The target is a nuclear transport factor 2 family protein from Halobacteria.

Target sequence: MSGSLEERLTRLEYREEIRELRATYCYRTDRRDWDGYAALFTEDAHLDFGPVGEFDGWEEIRGFAEHVVGANHPFLSHMLHNPIIDVDVEAGTATGQWYFEVPCTFEDGSAGWIQGTYDDEYVREDGEWLFASIVADFNYFADYEEGWADVVADR

Starting binder sequence: SPPPSRKSLQIIPQIHSNFSYSLEKGDKREDVQEKALEASAQLFVQIGLNMNVLRELAKMYQEVFGEDISLEEFERKVREVLAR

The predicted pose of the binder on its target:
């Protein structure tokens, strides 16, 4: 269904709402609001964080946020960049690609960065955009002193 | 495919925390062990079969499960997972 003017405006508005959803994810994580973090997901949402783990549904997603992310990072600040967001207005679904860059501390007292990409799926439920899935792909967990000098591109 | 992660020693505490929490909440030990080997295999490949990372993963495994496993035996288990 190609867009009337109203459909095109709706698509733009939905893109902005999705940007805000993703920003809210970052703030709730960084502020350790684990219940508010979990509320951003559909009931059956799926998280794939590679070797860190996979998590399904609100209970596991909240557990990941509190007991894996929060427990290992006394401080973190999610900085997201370069979104590509595609909205299907009629279906009420969307996808997003993001770079993330997270200055943080680690439990051993060191500082550094977590960097990679998110591949998101979103769905609109009851007038709100929610995450249906997130696939995180980490490029590095880099200590400040060593950085990411040894990271190489896939050949 | 995404670039391999090479200096991911700081990811290992997150892996540790995930599996320690799984045991604490009552997941079956054998199932958690299998998932930990799978995660170790995935990370080992992603970072180019780096033995320093494998050594740290073995330490994580010993800590989570209370097992005294040699690096040689741990490597064997990880490579068995990769061969599937």
């Amino acid at each position: 269904m190609s867009g009337s003017l109203e459909e095109r405006l709706t698509r733009l508005e939905y893109r902005e709402e999705i940007r805000e959803l993703r920003a809210t994810y970052c703030y709730r994580t960084d502020r350790r609001d684990w219940d508010g973090y979990a509320a951003l997901f559909t009931e059956d949402a799926h998280l794939d964080f590679g070797p860190v783990g996979e998590f399904d549904g609100w209970e596991e997603i909240r557990g990941f946020a509190e007991h894996v992310v929060g427990a290992n990072h006394p401080f973190l600040s999610h900085m997201l960049h370069n979104p590509i967001i595609d909205v299907d207005v009629e279906a009420g679904t969307a996808t997003g690609q993001w770079y993330f860059e997270v200055p943080c501390t680690f439990e051993d007292g060191s500082a550094g960065w977590i960097q990679g990409t998110y591949d998101d799926e979103y769905v609109r439920e009851d007038g709100e955009w929610l995450f249906a899935s997130i696939v995180a792909d980490f490029n590095y967990f880099a200590d400040y002193e060593e950085g990411w000098a040894d990271v190489v591109a896939d050949r | 495919s995404p670039p391999p992660s090479r200096k991911s020693l700081q990811i290992i505490p997150q892996i540790h925390s995930n599996f320690s929490y799984s045991l604490e909440k009552g997941d079956k030990r054998e199932d958690v062990q299998e998932k930990a080997l799978e995660a170790s295999a995935q990370l080992f490949v992603q970072i180019g079969l780096n033995m320093n990372v494998l050594r740290e993963l073995a330490k994580m495994y010993q800590e989570v499960f209370g097992e005294d496993i040699s690096l040689e035996e741990f490597e064997r288990k990880v490579r068995e997972v990769l061969a599937r």

All structures and binding effects described here were predicted from modelled interfaces, and none was measured.

## Mutant 1: A39W

Ala39, in the binder's second helix, rested against Pro51 in a target loop. Swapping it for tryptophan was predicted to destabilize the complex severely. The mutant could not be placed on the target with confidence, so its contacts were unknown. A gap suited to a methyl group probably had no room for an indole ring.

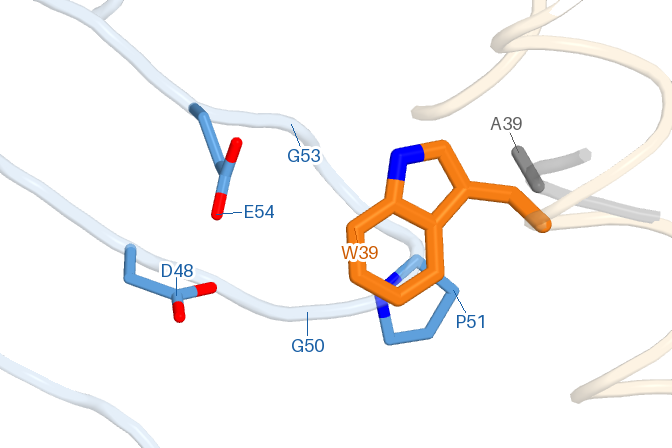
A39W near target Gly50, Pro51 and Gly53, with the old side chain in gray, the new one in orange and target residues in blue. In every panel, a dashed line is a polar contact in that particular model; the discussion ignores those that don't recur across predictions.

## Mutant 2: P2I

Pro2, in the binder's N-terminal loop, had no consistent contact with the target. With isoleucine in its place, computed binding was essentially unchanged, and the swap was not kept. Ile2 found no lasting partner either.

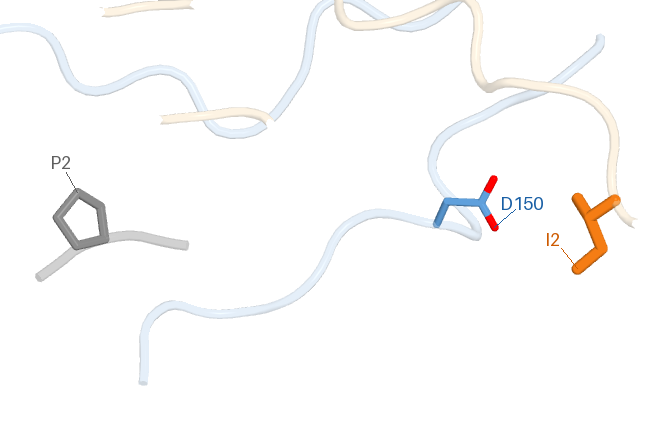
P2I and target Asp150, with the old binder laid onto the new pose.

## Mutant 3: I11W

Ile11, in the first helix, lay against the target's Val52 and Phe141. Computed binding went down when it became tryptophan. The ring retained both partners and reached Pro51 and Phe138, but binder Gln14 lost contact with target Val68. The added bulk may have disturbed the neighbouring fit, outweighing the wider hydrophobic contact.

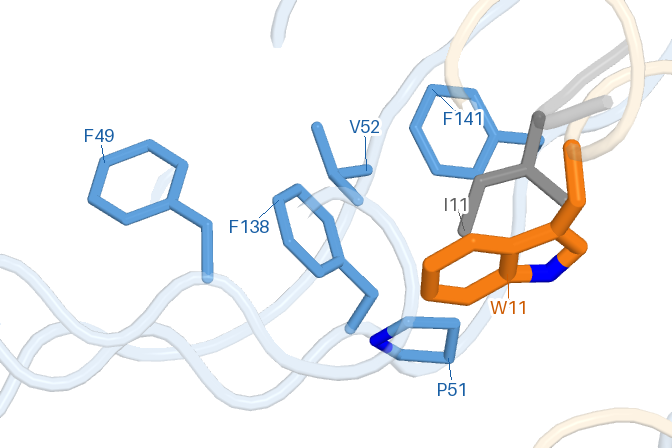
I11W among target Pro51, Val52, Phe138 and Phe141.

## Mutant 4: N18W/A39V

Asn18, in the first helix, hydrogen-bonded to the backbone of target Val52 and touched Phe55 and Val68, while Ala39 met Pro51. Replacing them with tryptophan and valine was predicted to destabilize the complex. No reliable binding arrangement emerged. Crowding at either site or loss of the hydrogen bond could have been responsible.

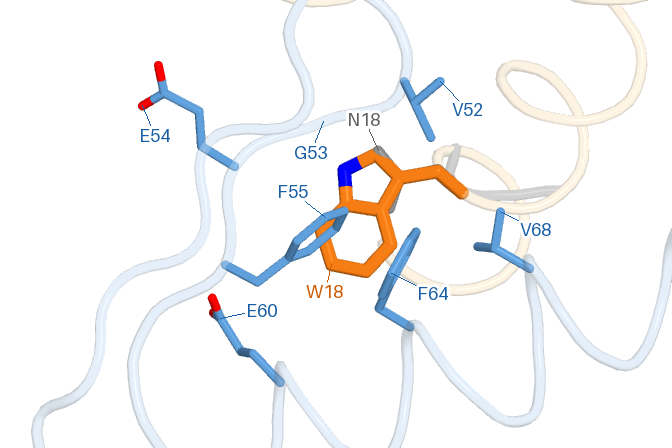
N18W near target Val52, Phe55 and Val68.

## Mutant 5: Y21Q/A39M

Tyr21, further along the first helix, lay against Gly63 and His67 of a target helix. It became glutamine, while Ala39, beside target Pro51, became methionine. Computed binding fell sharply, and the binder's placement was uncertain. Enlarging residue 39 was again suspect, but losing a flat ring over the exposed surface at Gly63 could also have mattered.

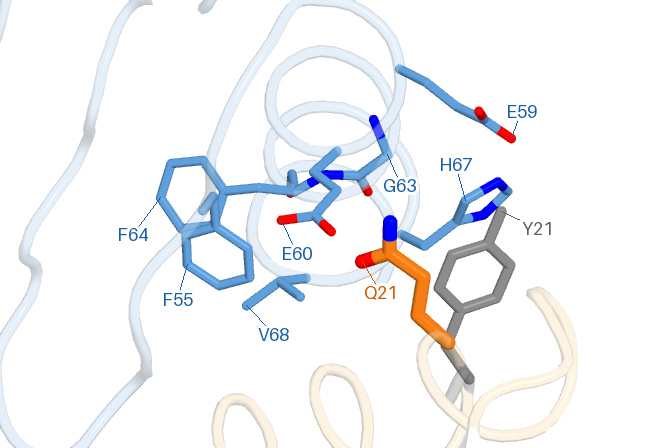
Y21Q near target Gly63, Phe64 and His67.

## Mutant 6: R6S

Arg6, at the start of the first helix, had no stable partner on the target in the starting design. A swap to serine left computed binding about level and was set aside. Ser6 also made no steady contact, suggesting that the arginine had contributed little in this setting.

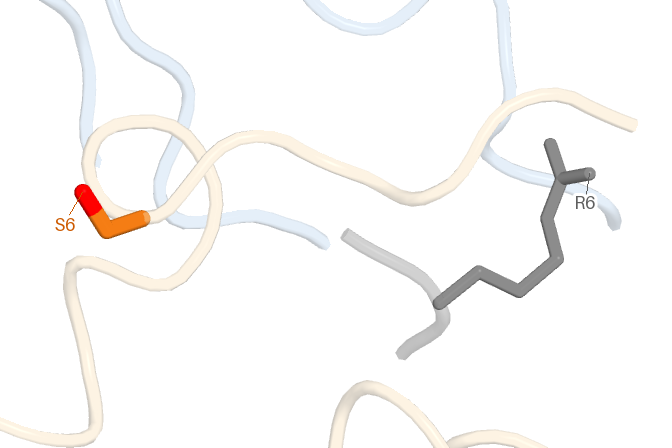
R6S, with the old binder laid onto the new pose and no target residue near enough to draw.

## Mutant 7: P3H/Y21F

Histidine replaced Pro3, a loop residue with no persistent target contact, and phenylalanine replaced Tyr21, which touched the target's Gly63 and His67. The pair was predicted to destabilize the complex greatly. The model gave no dependable pose, and the earlier contacts did not explain the loss. Either the tyrosine hydroxyl or the proline's rigidity may have mattered.

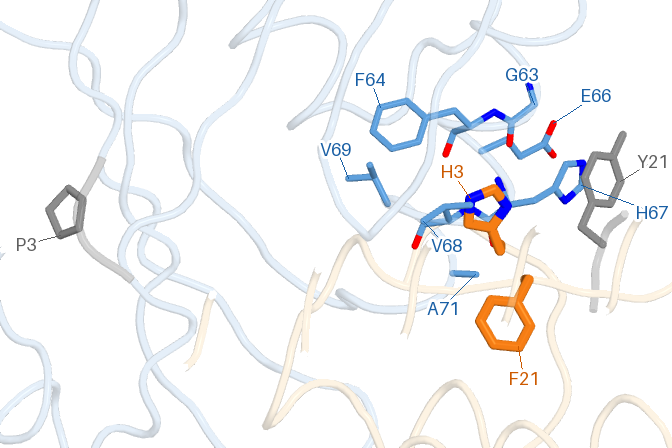
Y21F and P3H, with the mutant laid onto the earlier design's pose and target residues including Gly63 and His67 drawn.

## Mutant 8: Q14M

Gln14, in the first helix, touched the target's Val52, Val68, Asn72 and Phe141 and hydrogen-bonded to His73. With methionine here, computed binding went up, making this the best design so far. Met14 retained those neighbours, met His73 without the hydrogen bond and also reached Val69. A flexible nonpolar chain probably suited this largely hydrophobic site better than an amide, which is costly to strip of water.

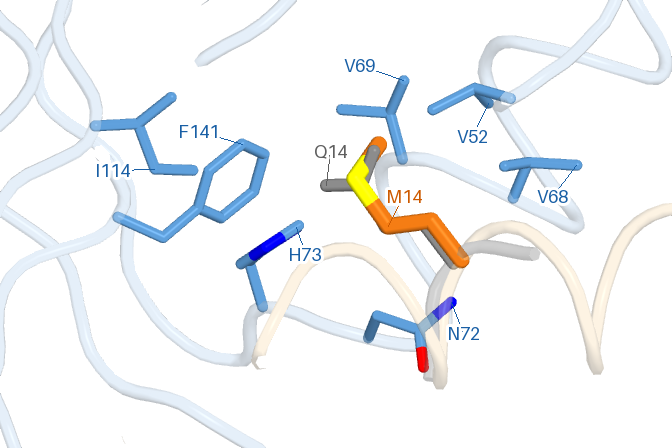
Q14M among target Val52, Val68, Val69, Asn72, His73 and Phe141.

## Mutant 9: N18T

In the Q14M design, Asn18 hydrogen-bonded to the backbone of target Val52 and lay against Phe55. Threonine was predicted to stabilize the complex and was carried forward. Thr18 preserved both interactions, and binder Lys25 gained a salt bridge with target Glu60. Threonine may have supplied the hydrogen bond more compactly, with a methyl group suited to the nonpolar surroundings.

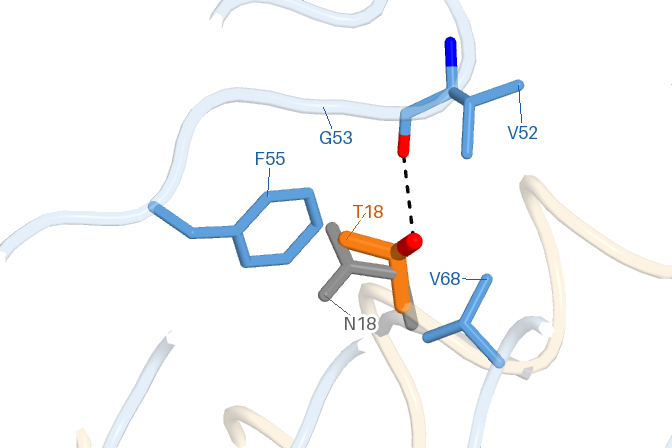
N18T beside target Val52, Gly53, Phe55 and Val68.

## Mutant 10: I11A/Q42W

Alanine replaced Ile11, which touched target Val52 and Phe141, and tryptophan replaced Gln42, which met Gly50 and Pro51 from the second helix. Computed binding dropped far below that of the best design so far. Ala11 reached only Phe141, Trp42 only Pro51, and Met14 lost target Val69, although Arg6 gained a salt bridge with target Asp143. A cavity at position 11 and excess bulk at 42 were both plausible causes.

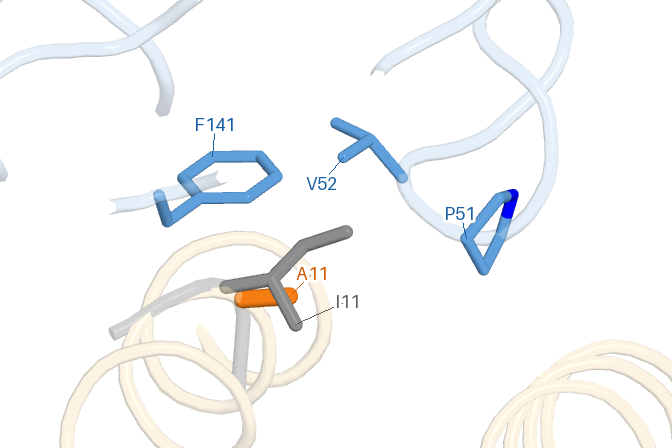
I11A beside target Pro51, Val52 and Phe141.

## Mutant 11: P13K

Pro13 sat within the first helix and only grazed target Asn72. The swap to lysine was predicted to stabilize the complex, and this mutant became the best design so far. Lys13 merely brushed Asn72 and Glu107, but other contacts shifted. Binder Arg6 gained contact with target Phe106 and Phe141 and a hydrogen bond to Ser110, while Gln10 lost its hydrogen bond to Asp108 and Met14 lost Val69 and Asn72. Because proline interrupts helical hydrogen bonding, its removal may have let the helix settle differently.

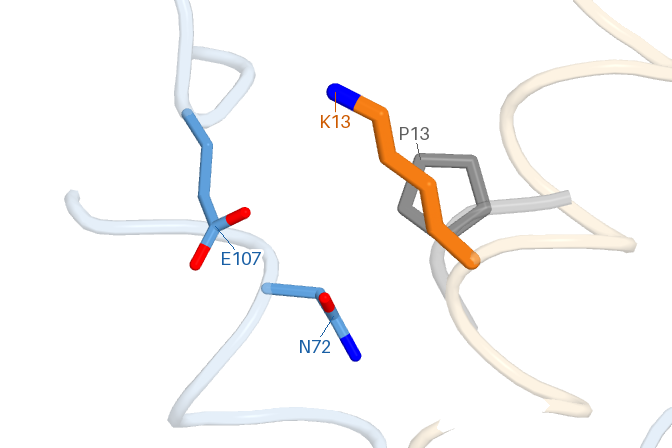
P13K near target Asn72 and Glu107.

## Mutant 12: Q10E

Gln10, in the first helix, lay on the target's Phe106 and Phe141 and hydrogen-bonded to His73 and the backbone of Asn72. Glutamate made no clear difference to computed binding and was not adopted. Glu10 kept the aromatic contacts without the hydrogen bonds, and Met14 regained target Asn72. Packing seemed to matter more here than the polar tip.

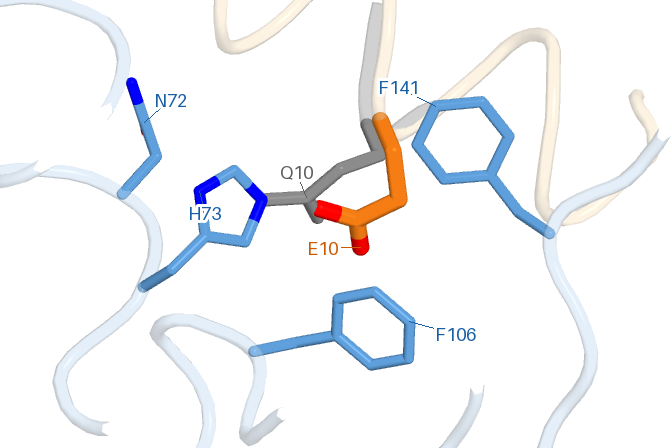
Q10E among target Asn72, His73, Phe106 and Phe141.

## Mutant 13: R6L/A39G

By this stage Arg6 touched target Phe106 and Phe141, formed salt bridges with Asp108 and Asp143, and hydrogen-bonded to Ser110. It became leucine, and Ala39, against target Pro51, became glycine. Computed binding rose, and both swaps were carried forward.

Leu6 lay against Phe106, Phe141, Ala142 and Asp143, whereas Gly39 scarcely reached Pro51. Binder Lys7 gained a hydrogen bond to the Asn139 backbone and Met14 touched Asn72 again, but Gln10 lost its hydrogen bonds and Lys25 its salt bridge. Leucine may have suited the aromatic patch, or glycine may have eased the approach to Pro51; neither swap was tested alone.

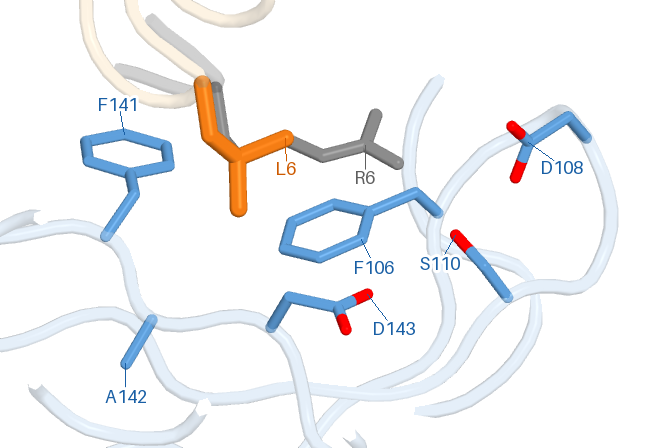
R6L near target Phe106, Phe141, Ala142 and Asp143.

## Mutant 14: I15M

Ile15, in the first helix, rested on target Pro51. Methionine was predicted to leave the stability of the complex much as it was, so isoleucine stayed. Met15 made the same contact, and binder Asp27 came close to the like-charged target Glu60. Either nonpolar chain appeared able to cover the proline.

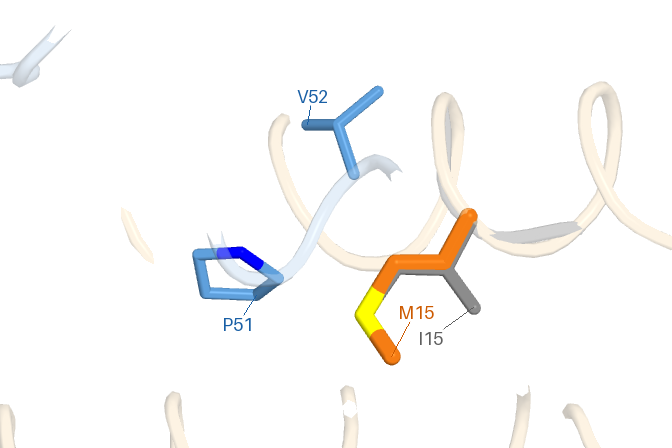
I15M beside target Pro51 and Val52.

## Mutant 15: Q62R

Gln62, in the third helix, made no regular contact with the target. Computed binding hardly moved on swapping it for arginine, and the change was dropped. Arg62 also remained clear of the target, which probably left its charge without a partner there.

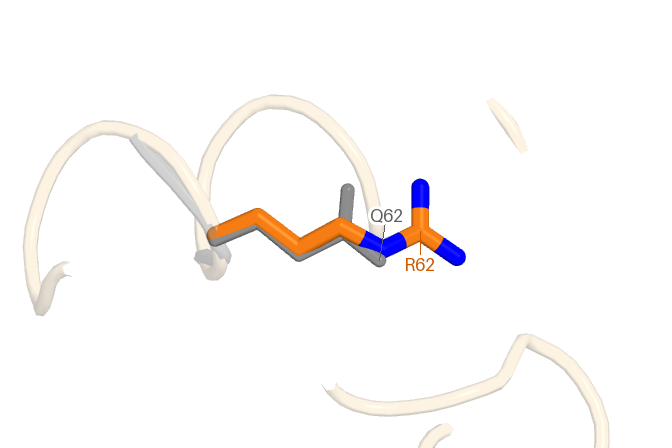
Q62R, with no target residue within drawing range.

## Mutant 16: S5H

Ser5, in the loop just before the first helix, hydrogen-bonded to target Asp154. Histidine at this position was predicted to destabilize the complex strongly. His5 had no steady target contact, and binder Lys7 lost its contact with Phe138, although Gln10 recovered a hydrogen bond to His73. The small hydroxyl probably anchored this end of the binder in a geometry that an imidazole could not reproduce.

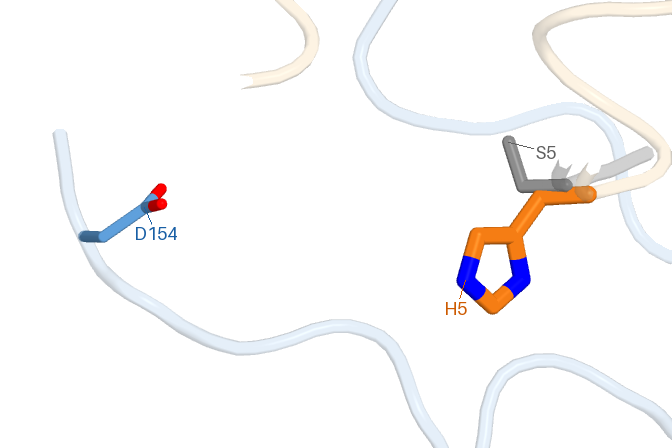
S5H near target Asp154.

## Mutant 17: K77R

Lys77 belonged to the fourth helix and had no lasting target contact. The arginine mutant showed about the same computed binding and was not retained. The swap conserved the charge, and the new side chain likewise stayed off the interface.

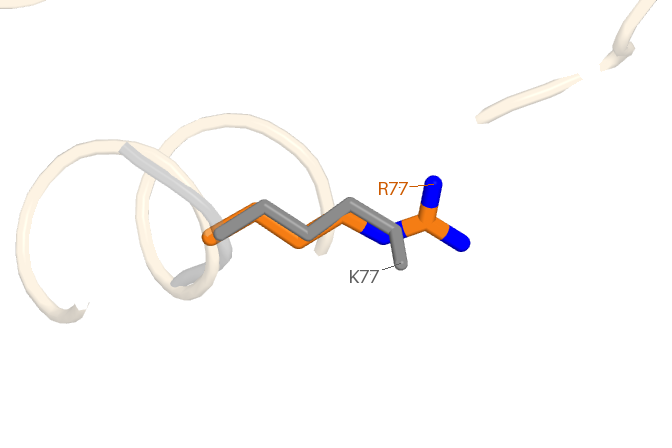
K77R, with no target residue close enough to show.

## Mutant 18: K28E

Lys28, in the loop after the first helix, did not consistently touch the target. Reversing its charge with glutamate was predicted to be roughly neutral, and lysine was kept. Glu28 gained no steady contact, suggesting that charge mattered little at this site.

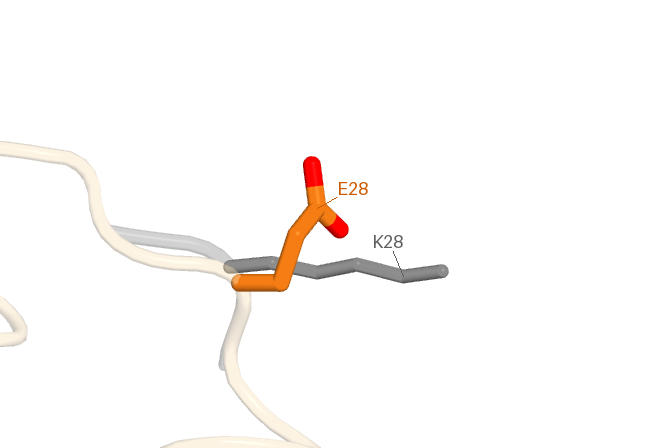
K28E, with no target residue drawn because none lies close enough.

## The final design and the target's preferences

The best design overall was mutant 13, which combined R6L/P13K/Q14M/N18T/A39G. Its computed binding was far above that of the starting binder, and its interface was modelled with confidence.

Final binder sequence: SPPPSLKSLQIIKMIHSTFSYSLEKGDKREDVQEKALEGSAQLFVQIGLNMNVLRELAKMYQEVFGEDISLEEFERKVREVLAR

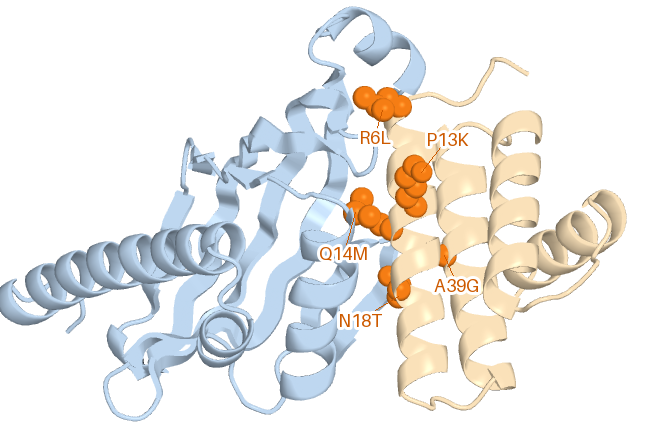
The whole final complex, with the target in pale blue, the binder in pale orange and side chains that differ from the start as orange spheres.

The binder's first helix carried most of the predicted interface. Leu6, Lys7, Gln10, Ile11 and Met14 gathered around target Phe141, with Leu6 and Gln10 also covering Phe106, and Met14 reaching Val52, Val68 and Asn72. The predictions favored medium-sized nonpolar side chains here: methionine at 14, isoleucine over tryptophan at 11, and possibly leucine at 6. Target Pro51 was enclosed by Ile11 and Ile15 together with Gln42, Leu43 and Gln46 of the second helix, and position 15 accepted methionine as well.

Among the polar contacts, the predictions favored serine at 5 for the hydrogen bond to target Asp154, and threonine at 18 for that to the Val52 backbone. They preferred lysine to proline at 13, and in the final model Lys13 formed a salt bridge with target Glu107. Ser17 hydrogen-bonded to Asn72, and Lys7 to the backbone of Phe138 and Asn139, though neither position was varied. Tyr21, against Gly63 and His67, appeared worth keeping, but was only ever changed alongside another residue.

Swaps at positions 2, 28, 62 and 77 offered no computed benefit. Above all, the predictions favored keeping residue 39 small and avoiding added bulk at the close contacts: every mutant that enlarged residue 39, placed histidine at 5, or placed tryptophan at 11, 18 or 42 lowered computed binding, although some of these carried a second swap.